# Mutating a nanobody against a PemK/MazF family toxin

The target was a type II toxin-antitoxin system PemK/MazF family toxin from Chloroflexota.

Target sequence: MRGNLKQQAKSQNGNRSNIGGVREARGNLLVCLSRNSAIPLLTGITIAPLTTRIRDIPSEVVLTPEEDGVPETCVVNTDNIQTIQKENLRGLITELSPVRMKEVMEAVRFSLGFDDFE

Starting nanobody, numbered sequentially: QVQLVESGGGLVQPGGSLRLSCAASGSIYRQYRSGWYRQAPGEQRESVASMRGSGITAYADSVKGRFTISRDNAKNTVALQMNSLKPEDTAVYYCHALLLTDKPVTLYWGQGTQVTVSS

Modelled complex:
């Protein structure tokens, strides 16, 4: 009957929020941006929020239900990157594909002004 | 109202090249994204290449350096140049576009075109 031990609080904190995971925290959806190698070492995780207000700007990446598994068409808003505590993350909604995540990371690069210093 | 029409699939030997094309018909006010997905038998659909309205591209690691996405805005077409083809590139390739028309931002799909890489 070993399967009765589904979760431990410490093992829950060790469950990884893989980069590109879409999760809920405090009623809001977000994309996890922290590199996988850092996630088990840190108490915080860097995220970009999802919003349904689409502005068609380089710092936003549009997600769709059919492609990306989100509940409705929305954007990853990389102009509003935040750090939150990992313990506030809830269940995985979807994982963004590698190509979608490359789009997100290029949008992050834009938002952080990398083009101004190349 | 908007339709995506694909062309250019076929059978090719390993190391060969193909060029896929996707033409959009209808009134398009804005293109947010377009590109290509593929699906092999028994596998999940995967994104291969995308281009955002700004022209910024993204590629799957398995095709980077071999495939090139390009766009001709005058013809409302997007193309995928596929070079150095391998047997693992065998799949149905689907053009897609995320467009603003006279309706809310909507995702459109082509019907798919078969690409087969075999000796």
């Amino acid at each position: 009957m070993r399967g009765n031990l589904k979760q431990q609080a410490k093992s829950q904190n060790g469950n990884r929020s893989n980069i590109g995971g879409v999760r809920e925290a405090r009623g809001n959806l977000l994309v996890c941006l922290s590199r996988n190698s850092a996630i088990p070492l840190l108490t915080g995780i860097t995220i970009a929020p999802l919003t349904t207000r689409i502005r068609d700007i380089p710092s936003e990446v549009v997600l769709t239900p059919e492609e990306d598994g989100v509940p409705e068409t929305c954007v990853v808003n990389t102009d509003n990157i935040q750090t939150i505590q990992k313990e506030n993350l809830r269940g995985l909604i979807t994982e963004l594909s590698p190509v979608r995540m490359k789009e997100v990371m290029e949008a992050v690069r834009f938002s952080l002004g990398f083009d101004d210093f190349e | 109202q908007v339709q995506l029409v694909e062309s250019g699939g076929g059978l090719v030997q390993p190391g060969g090249s193909l060029r896929l094309s996707c033409a959009a018909s209808g009134s398009i006010y804005r293109q947010y994204r377009s590109g290509w997905y593929r699906q092999a038998p028994g596998e999940q659909r995967e994104s291969v290449a995308s281009m955002r309205g700004s022209g910024i591209t993204a590629y799957a690691d398995s095709v980077k350096g071999r495939f090139t996405i390009s766009r001709d805005n005058a013809k409302n077409t997007v193309a995928l140049q596929m070079n150095s083809l391998k047997p693992e590139d065998t799949a149905v390739y689907y053009c897609h576009a995320l467009l603003l028309t006279d309706k809310p931002v909507t995702l459109y799909w082509g019907q798919g075109t078969q690409v087969t890489v075999s000796s």

All structures and binding outcomes described here were computed, not measured.

## S50H and L98R

In the nanobody, S50 of CDR2 hydrogen-bonded to target E103, while L98 of CDR3 rested against target V62 and T64. The mutant carrying S50H and L98R was a much poorer predicted binder than the starting sequence. No reliable complex emerged. Histidine may have crowded the serine's site, or arginine may have suited the valine contact badly, but the pair could not be separated.

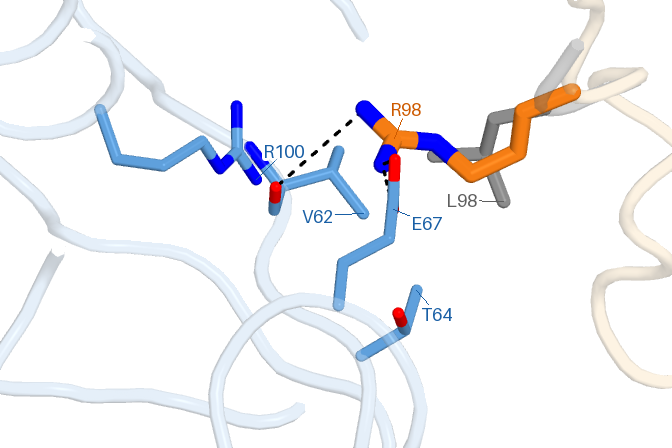
L98R near target V62, T64, E67 and R100, with the old side chain gray, the new one orange and target residues blue. In every panel, a dashed line is a polar contact in that particular model; the text goes by what most predictions agree on, which may be fewer bonds.

## R33G and S50T

R33 of CDR1 formed salt bridges with target E67 and E103, hydrogen-bonded to the V62 backbone and lay against R100. R33G was combined with S50T, at the serine that also bonded to E103. The result was a far poorer predicted binder, with no dependable pose. Glycine cannot supply any of arginine's side-chain interactions, a plausible cause, although threonine's extra methyl group may have contributed.

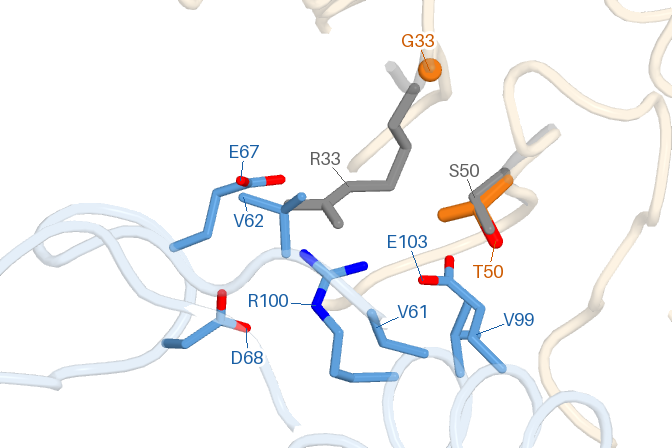
R33G and S50T in an overlay of mutant and parent, with target V62, E67, R100 and E103.

## Y32R and S50K

Y32R replaced a CDR1 ring that touched target I54 and D56, and S50K replaced the hydroxyl bonded to target E103. This mutant, too, was a much poorer predicted binder and could not be placed with confidence. Positive charges beside acidic residues might seem attractive, but long side chains also need room, which position 50 may have lacked.

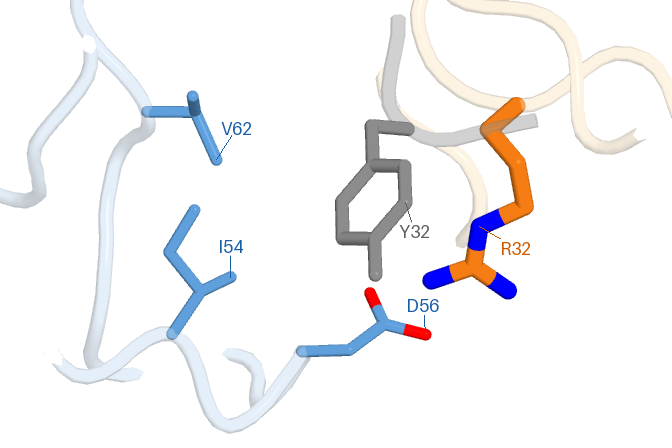
Y32R in an overlay of mutant and parent, beside target I54, D56 and V62.

## Y29S

Y29 of CDR1 had no consistent contact with the target. Changing it to serine gave a better predicted binder, which became the parent sequence.

S29 made no lasting contact either, but the interface shifted. Nanobody Y32 gained a hydrogen bond to the target V62 backbone, and nanobody L100 settled against target I54 and D56. Contacts from R30 to target D56, Y32 to target I54 and R52 to the target P58 backbone disappeared. The benefit was presumably indirect, perhaps through the way CDR1 sat.

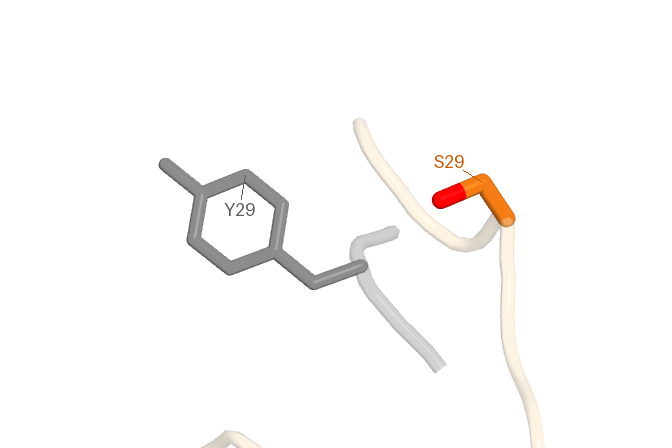
Y29S in an overlay of mutant and parent, with no target residue near enough to draw.

## A58D and V105Y

A58 of CDR2 only grazed V99, K102 and E103 on a target helix, and V105 of CDR3 touched target loop residue T73. With A58D and V105Y, the nanobody was a far poorer predicted binder than the parent sequence. Its position on the target was unresolved. Aspartate could have been repelled by E103, or tyrosine could have been too bulky beside T73.

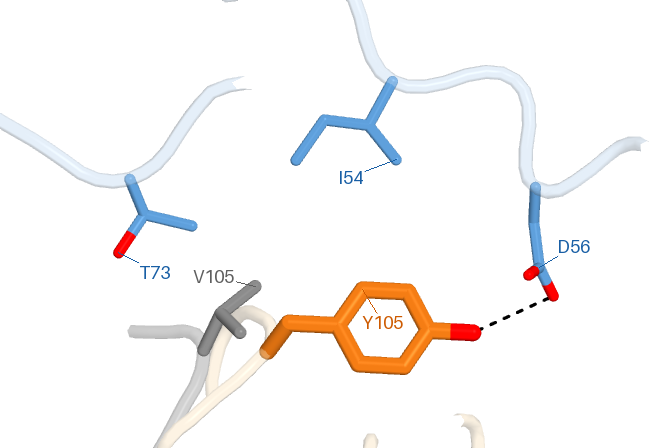
V105Y beside target I54, D56 and T73.

## R33K

R33K kept the positive charge of the arginine that linked target E67, E103 and the V62 backbone. The mutant was a poorer predicted binder.

Lysine retained the E67 salt bridge but lost the bonds to E103 and V62, while remaining near the like charge of target R100. Framework Y37 also lost its hydrogen bond to R100. Arginine's broad guanidinium group can engage several partners at once, which lysine's single amino group apparently could not do here.

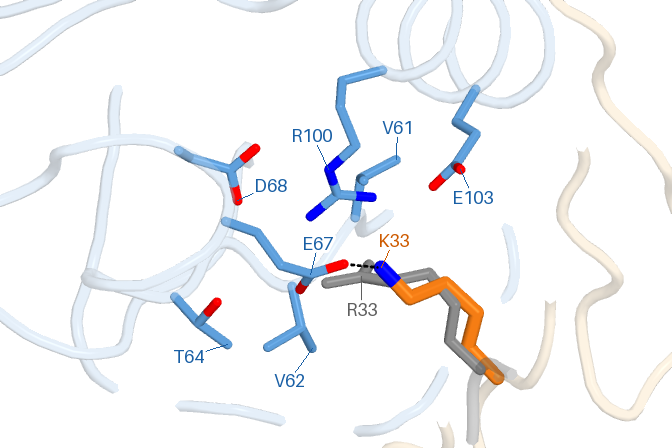
R33K among target V62, E67, R100 and E103.

## Y32F and T101V

Nanobody Y32 now lay against target D56 and V62 and hydrogen-bonded to the E60 and V62 backbone. T101 of CDR3 had no regular partner. Together, Y32F and T101V made a comparable predicted binder, and the parent sequence was retained.

Phenylalanine lost the hydrogen bonds but touched target I54, D56 and V62, while V101 remained uninvolved. Nanobody R30 regained target D56 and R52 regained the P58 backbone, whereas nanobody L100 lost its contacts. Gains and losses seemed to cancel.

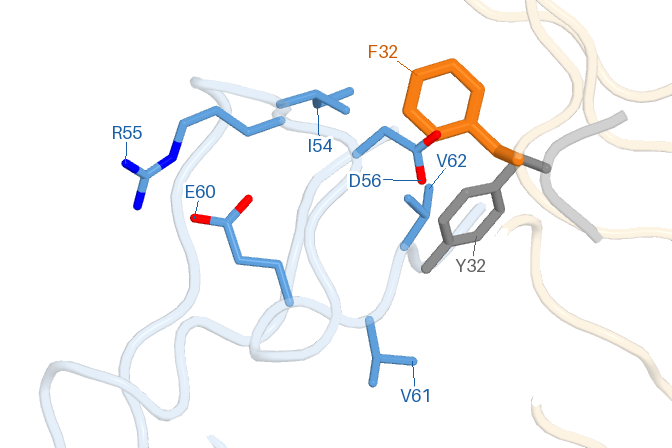
Y32F beside target I54, D56, E60 and V62.

## Y32N and R52M

R52 of CDR2 formed a salt bridge with target D56 and bonded to the I57 and E60 backbone. R52M was paired with Y32N, at the tyrosine beside target D56 and V62. The mutant was neither a better nor a poorer predicted binder, so neither mutation was kept.

N32 hydrogen-bonded to D56 and touched V62, while M52 lay against target E103. Nanobody R33 gained a salt bridge to target D68, and H96 lost its hydrogen bond to target E67. Neither the ring at 32 nor the charge at 52 appeared indispensable.

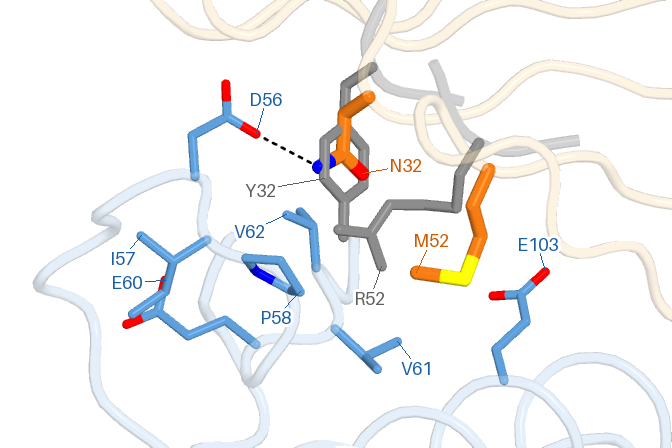
Y32N and R52M with target D56, E60, V62 and E103.

## A58Q and L100Y

A58Q enlarged the alanine that skimmed the target helix, and L100Y replaced a CDR3 leucine touching target I54, D56 and V62. A poorer predicted binder resulted.

Q58 reached target K102 and E103, but Y100 kept only D56, and nanobody V105 lost target T73. The loss of nonpolar contact along CDR3 may have mattered, although glutamine could also have fitted badly.

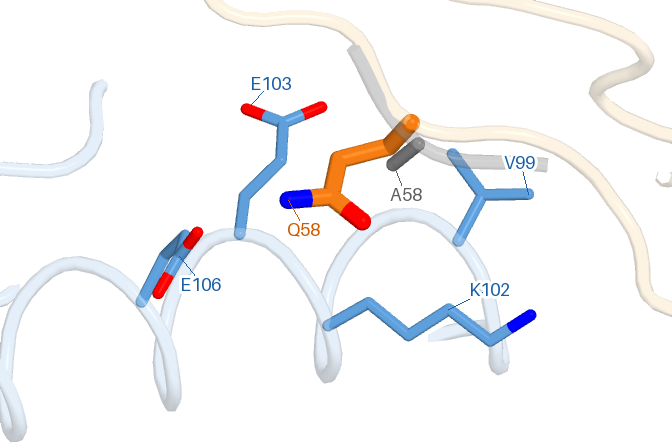
A58Q facing target V99, K102, E103 and E106.

## R52Y

R52Y alone replaced the arginine bonded to target D56 and the I57 and E60 backbone. This made the nanobody a much poorer predicted binder, without a credible docked structure. Since methionine had been tolerated alongside Y32N, lost charge was probably not the whole explanation. The wide, rigid ring may not have fitted.

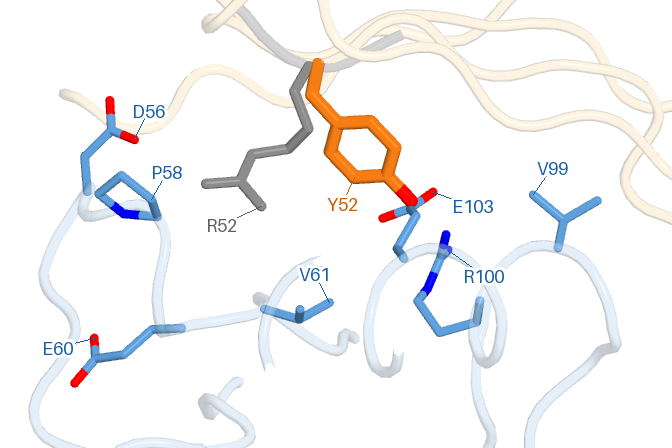
R52Y in an overlay of mutant and parent, near target D56, E60 and E103.

## Y32H and L98N

Y32H and L98N altered two nanobody residues touching target V62, with the leucine also meeting T64. Compared with the parent sequence, the mutant was a far poorer predicted binder. No trustworthy pose was found. Position 32 had accepted both phenylalanine and asparagine, so suspicion fell on losing the nonpolar leucine, although neither mutation was tested alone.

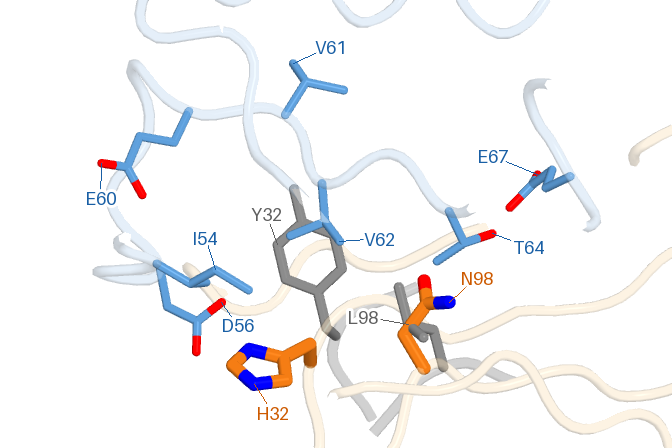
Y32H and L98N around target D56, V62, T64 and E67.

## Y32T and S50Y

Y32T shortened the side chain beside target D56 and V62, while S50Y put a ring in place of the serine bonded to target E103. The combination was a much poorer predicted binder.

T32 merely brushed D56. Y50 touched target V99 and E103 and bonded to the E103 backbone, and nanobody R52 gained a salt bridge to E103. However, R33 lost both target E103 and R100, and Y37 lost its bond to R100. Bulk at 50 may have disturbed the R33 network, compounding the losses at 32.

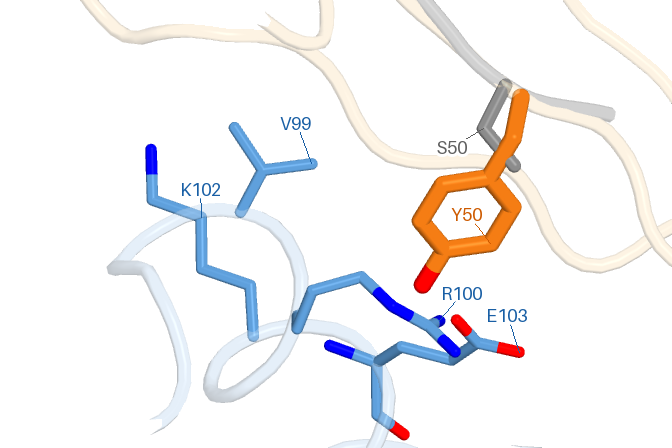
S50Y beside target V99, R100, K102 and E103.

## R52L and G53K

R52L removed the arginine paired with target D56, and G53K added a side chain at the next CDR2 position, which had made no stable contact. This mutant was a better predicted binder and became the parent sequence.

K53 took over the D56 salt bridge, and L52 lay against target E103. Nanobody A58 gained contact with target K102, while Y32 lost D56. The pair seemed to divide the work, with lysine supplying charge and leucine covering part of the helix, though their separate effects were unknown.

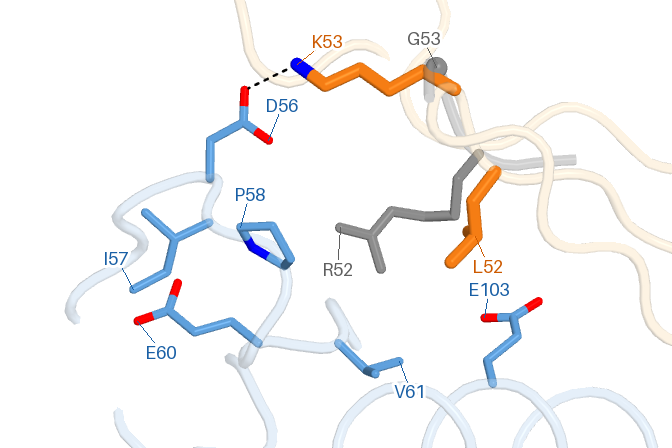
R52L and G53K with target D56, E60 and E103.

## K53L and A58I

K53L replaced the lysine paired with target D56, and A58I enlarged the alanine against target V99 and K102. The mutant proved a far poorer predicted binder than the new parent sequence.

L53 hardly reached D56, although nanobody R30 formed a salt bridge there. I58 added contact with target E103, but Y32 lost its bond to the target V62 backbone, R33 lost target R100 and L98 lost target T64. Removing the charge, wedging a larger residue against the helix, or both may have unsettled the interface.

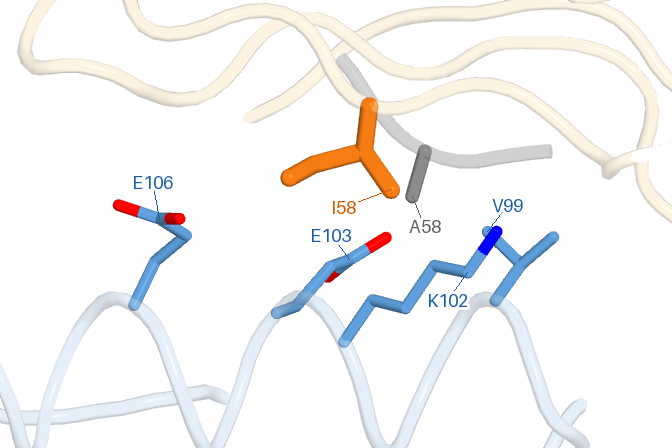
A58I facing target V99, K102, E103 and E106.

## L107D

L107 of CDR3 lay against target E66 and E67. Replacing it with aspartate produced a much poorer predicted binder, for which no convincing complex was obtained. A carboxylate beside these glutamates would be expected to repel them, and the shorter side chain offered less surface for contact.

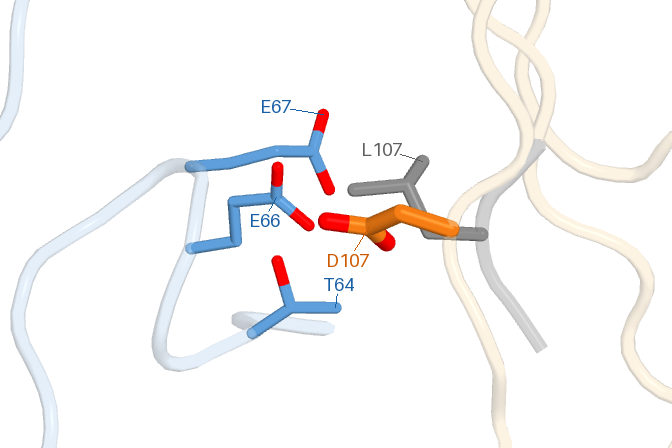
L107D in an overlay of mutant and parent, near target T64, E66 and E67.

## D102R and L107H

D102 of CDR3 had no persistent target contact. D102R was combined with L107H, at the leucine beside target E66 and E67. The mutant was a better predicted binder, and both mutations entered the parent sequence.

H107 touched target T64 as well as both glutamates, while nanobody R102 found no steady partner. Nanobody P104 gained target I54 and T73, and H96 came to rest against target E67. Meanwhile, Y37 lay less closely against E67, and L100 lost target V62. Histidine offers a polar ring without aspartate's negative charge, and D102R may have favored this acidic surface from a distance. Neither could be credited alone.

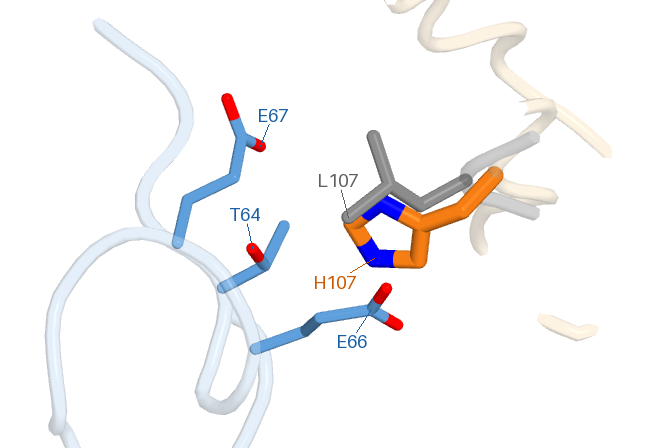
L107H beside target T64, E66 and E67.

## R33H

Nanobody R33 still bridged target E67 and E103, bonded to the V62 backbone and touched R100. R33H turned the parent sequence into a far poorer predicted binder, with no well-defined pose. Histidine is shorter and mostly neutral, so it probably could not span the glutamates, consistent with the glycine and lysine mutants.

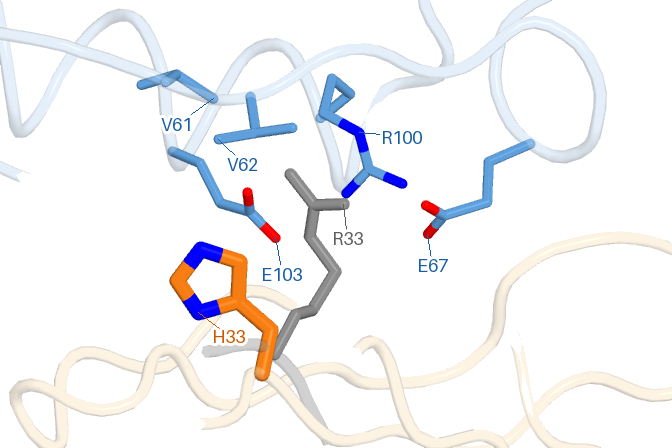
R33H in an overlay of mutant and parent, among target V62, E67, R100 and E103.

## The resulting design and the target's preferences

The best design carried Y29S, R52L, G53K, D102R and L107H. It was a far better predicted binder than the starting nanobody, and its interface was modelled with confidence.

Final sequence: QVQLVESGGGLVQPGGSLRLSCAASGSISRQYRSGWYRQAPGEQRESVASMLKSGITAYADSVKGRFTISRDNAKNTVALQMNSLKPEDTAVYYCHALLLTRKPVTHYWGQGTQVTVSS

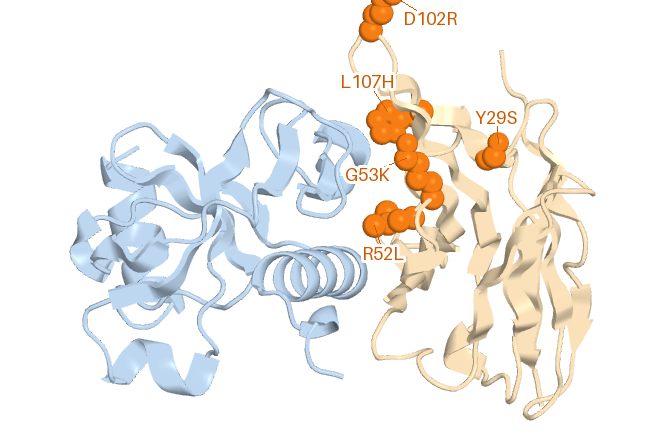
The whole final complex, with the target pale blue, the nanobody pale orange and side chains that differ from the start as orange spheres.

The predictions favored a binder that complemented the target's acidic residues. The clearest preference was for arginine at nanobody position 33, spanning target E67 and E103. Serine at 50 bonded to E103, and lysine at 53, paired with leucine at 52, served target D56. Around target E66 and E67, the favored design used uncharged rings: Y37, H96, H107 and W109.

Nonpolar contacts completed the modelled interface, with nanobody L98 against target V62 and T64, P104 and V105 at target T73, and the small A58 against target V99 and K102. Position 32 accepted tyrosine, phenylalanine or asparagine in the combinations tried, and serine was preferred to tyrosine at 29 despite making no steady contact.

The predictions argued against replacing R33, placing tyrosine at 52 or putting an acid at 107. They also disfavored every mutant that enlarged S50 or A58 or made L98 polar, although those warnings were less certain because each came from paired mutations.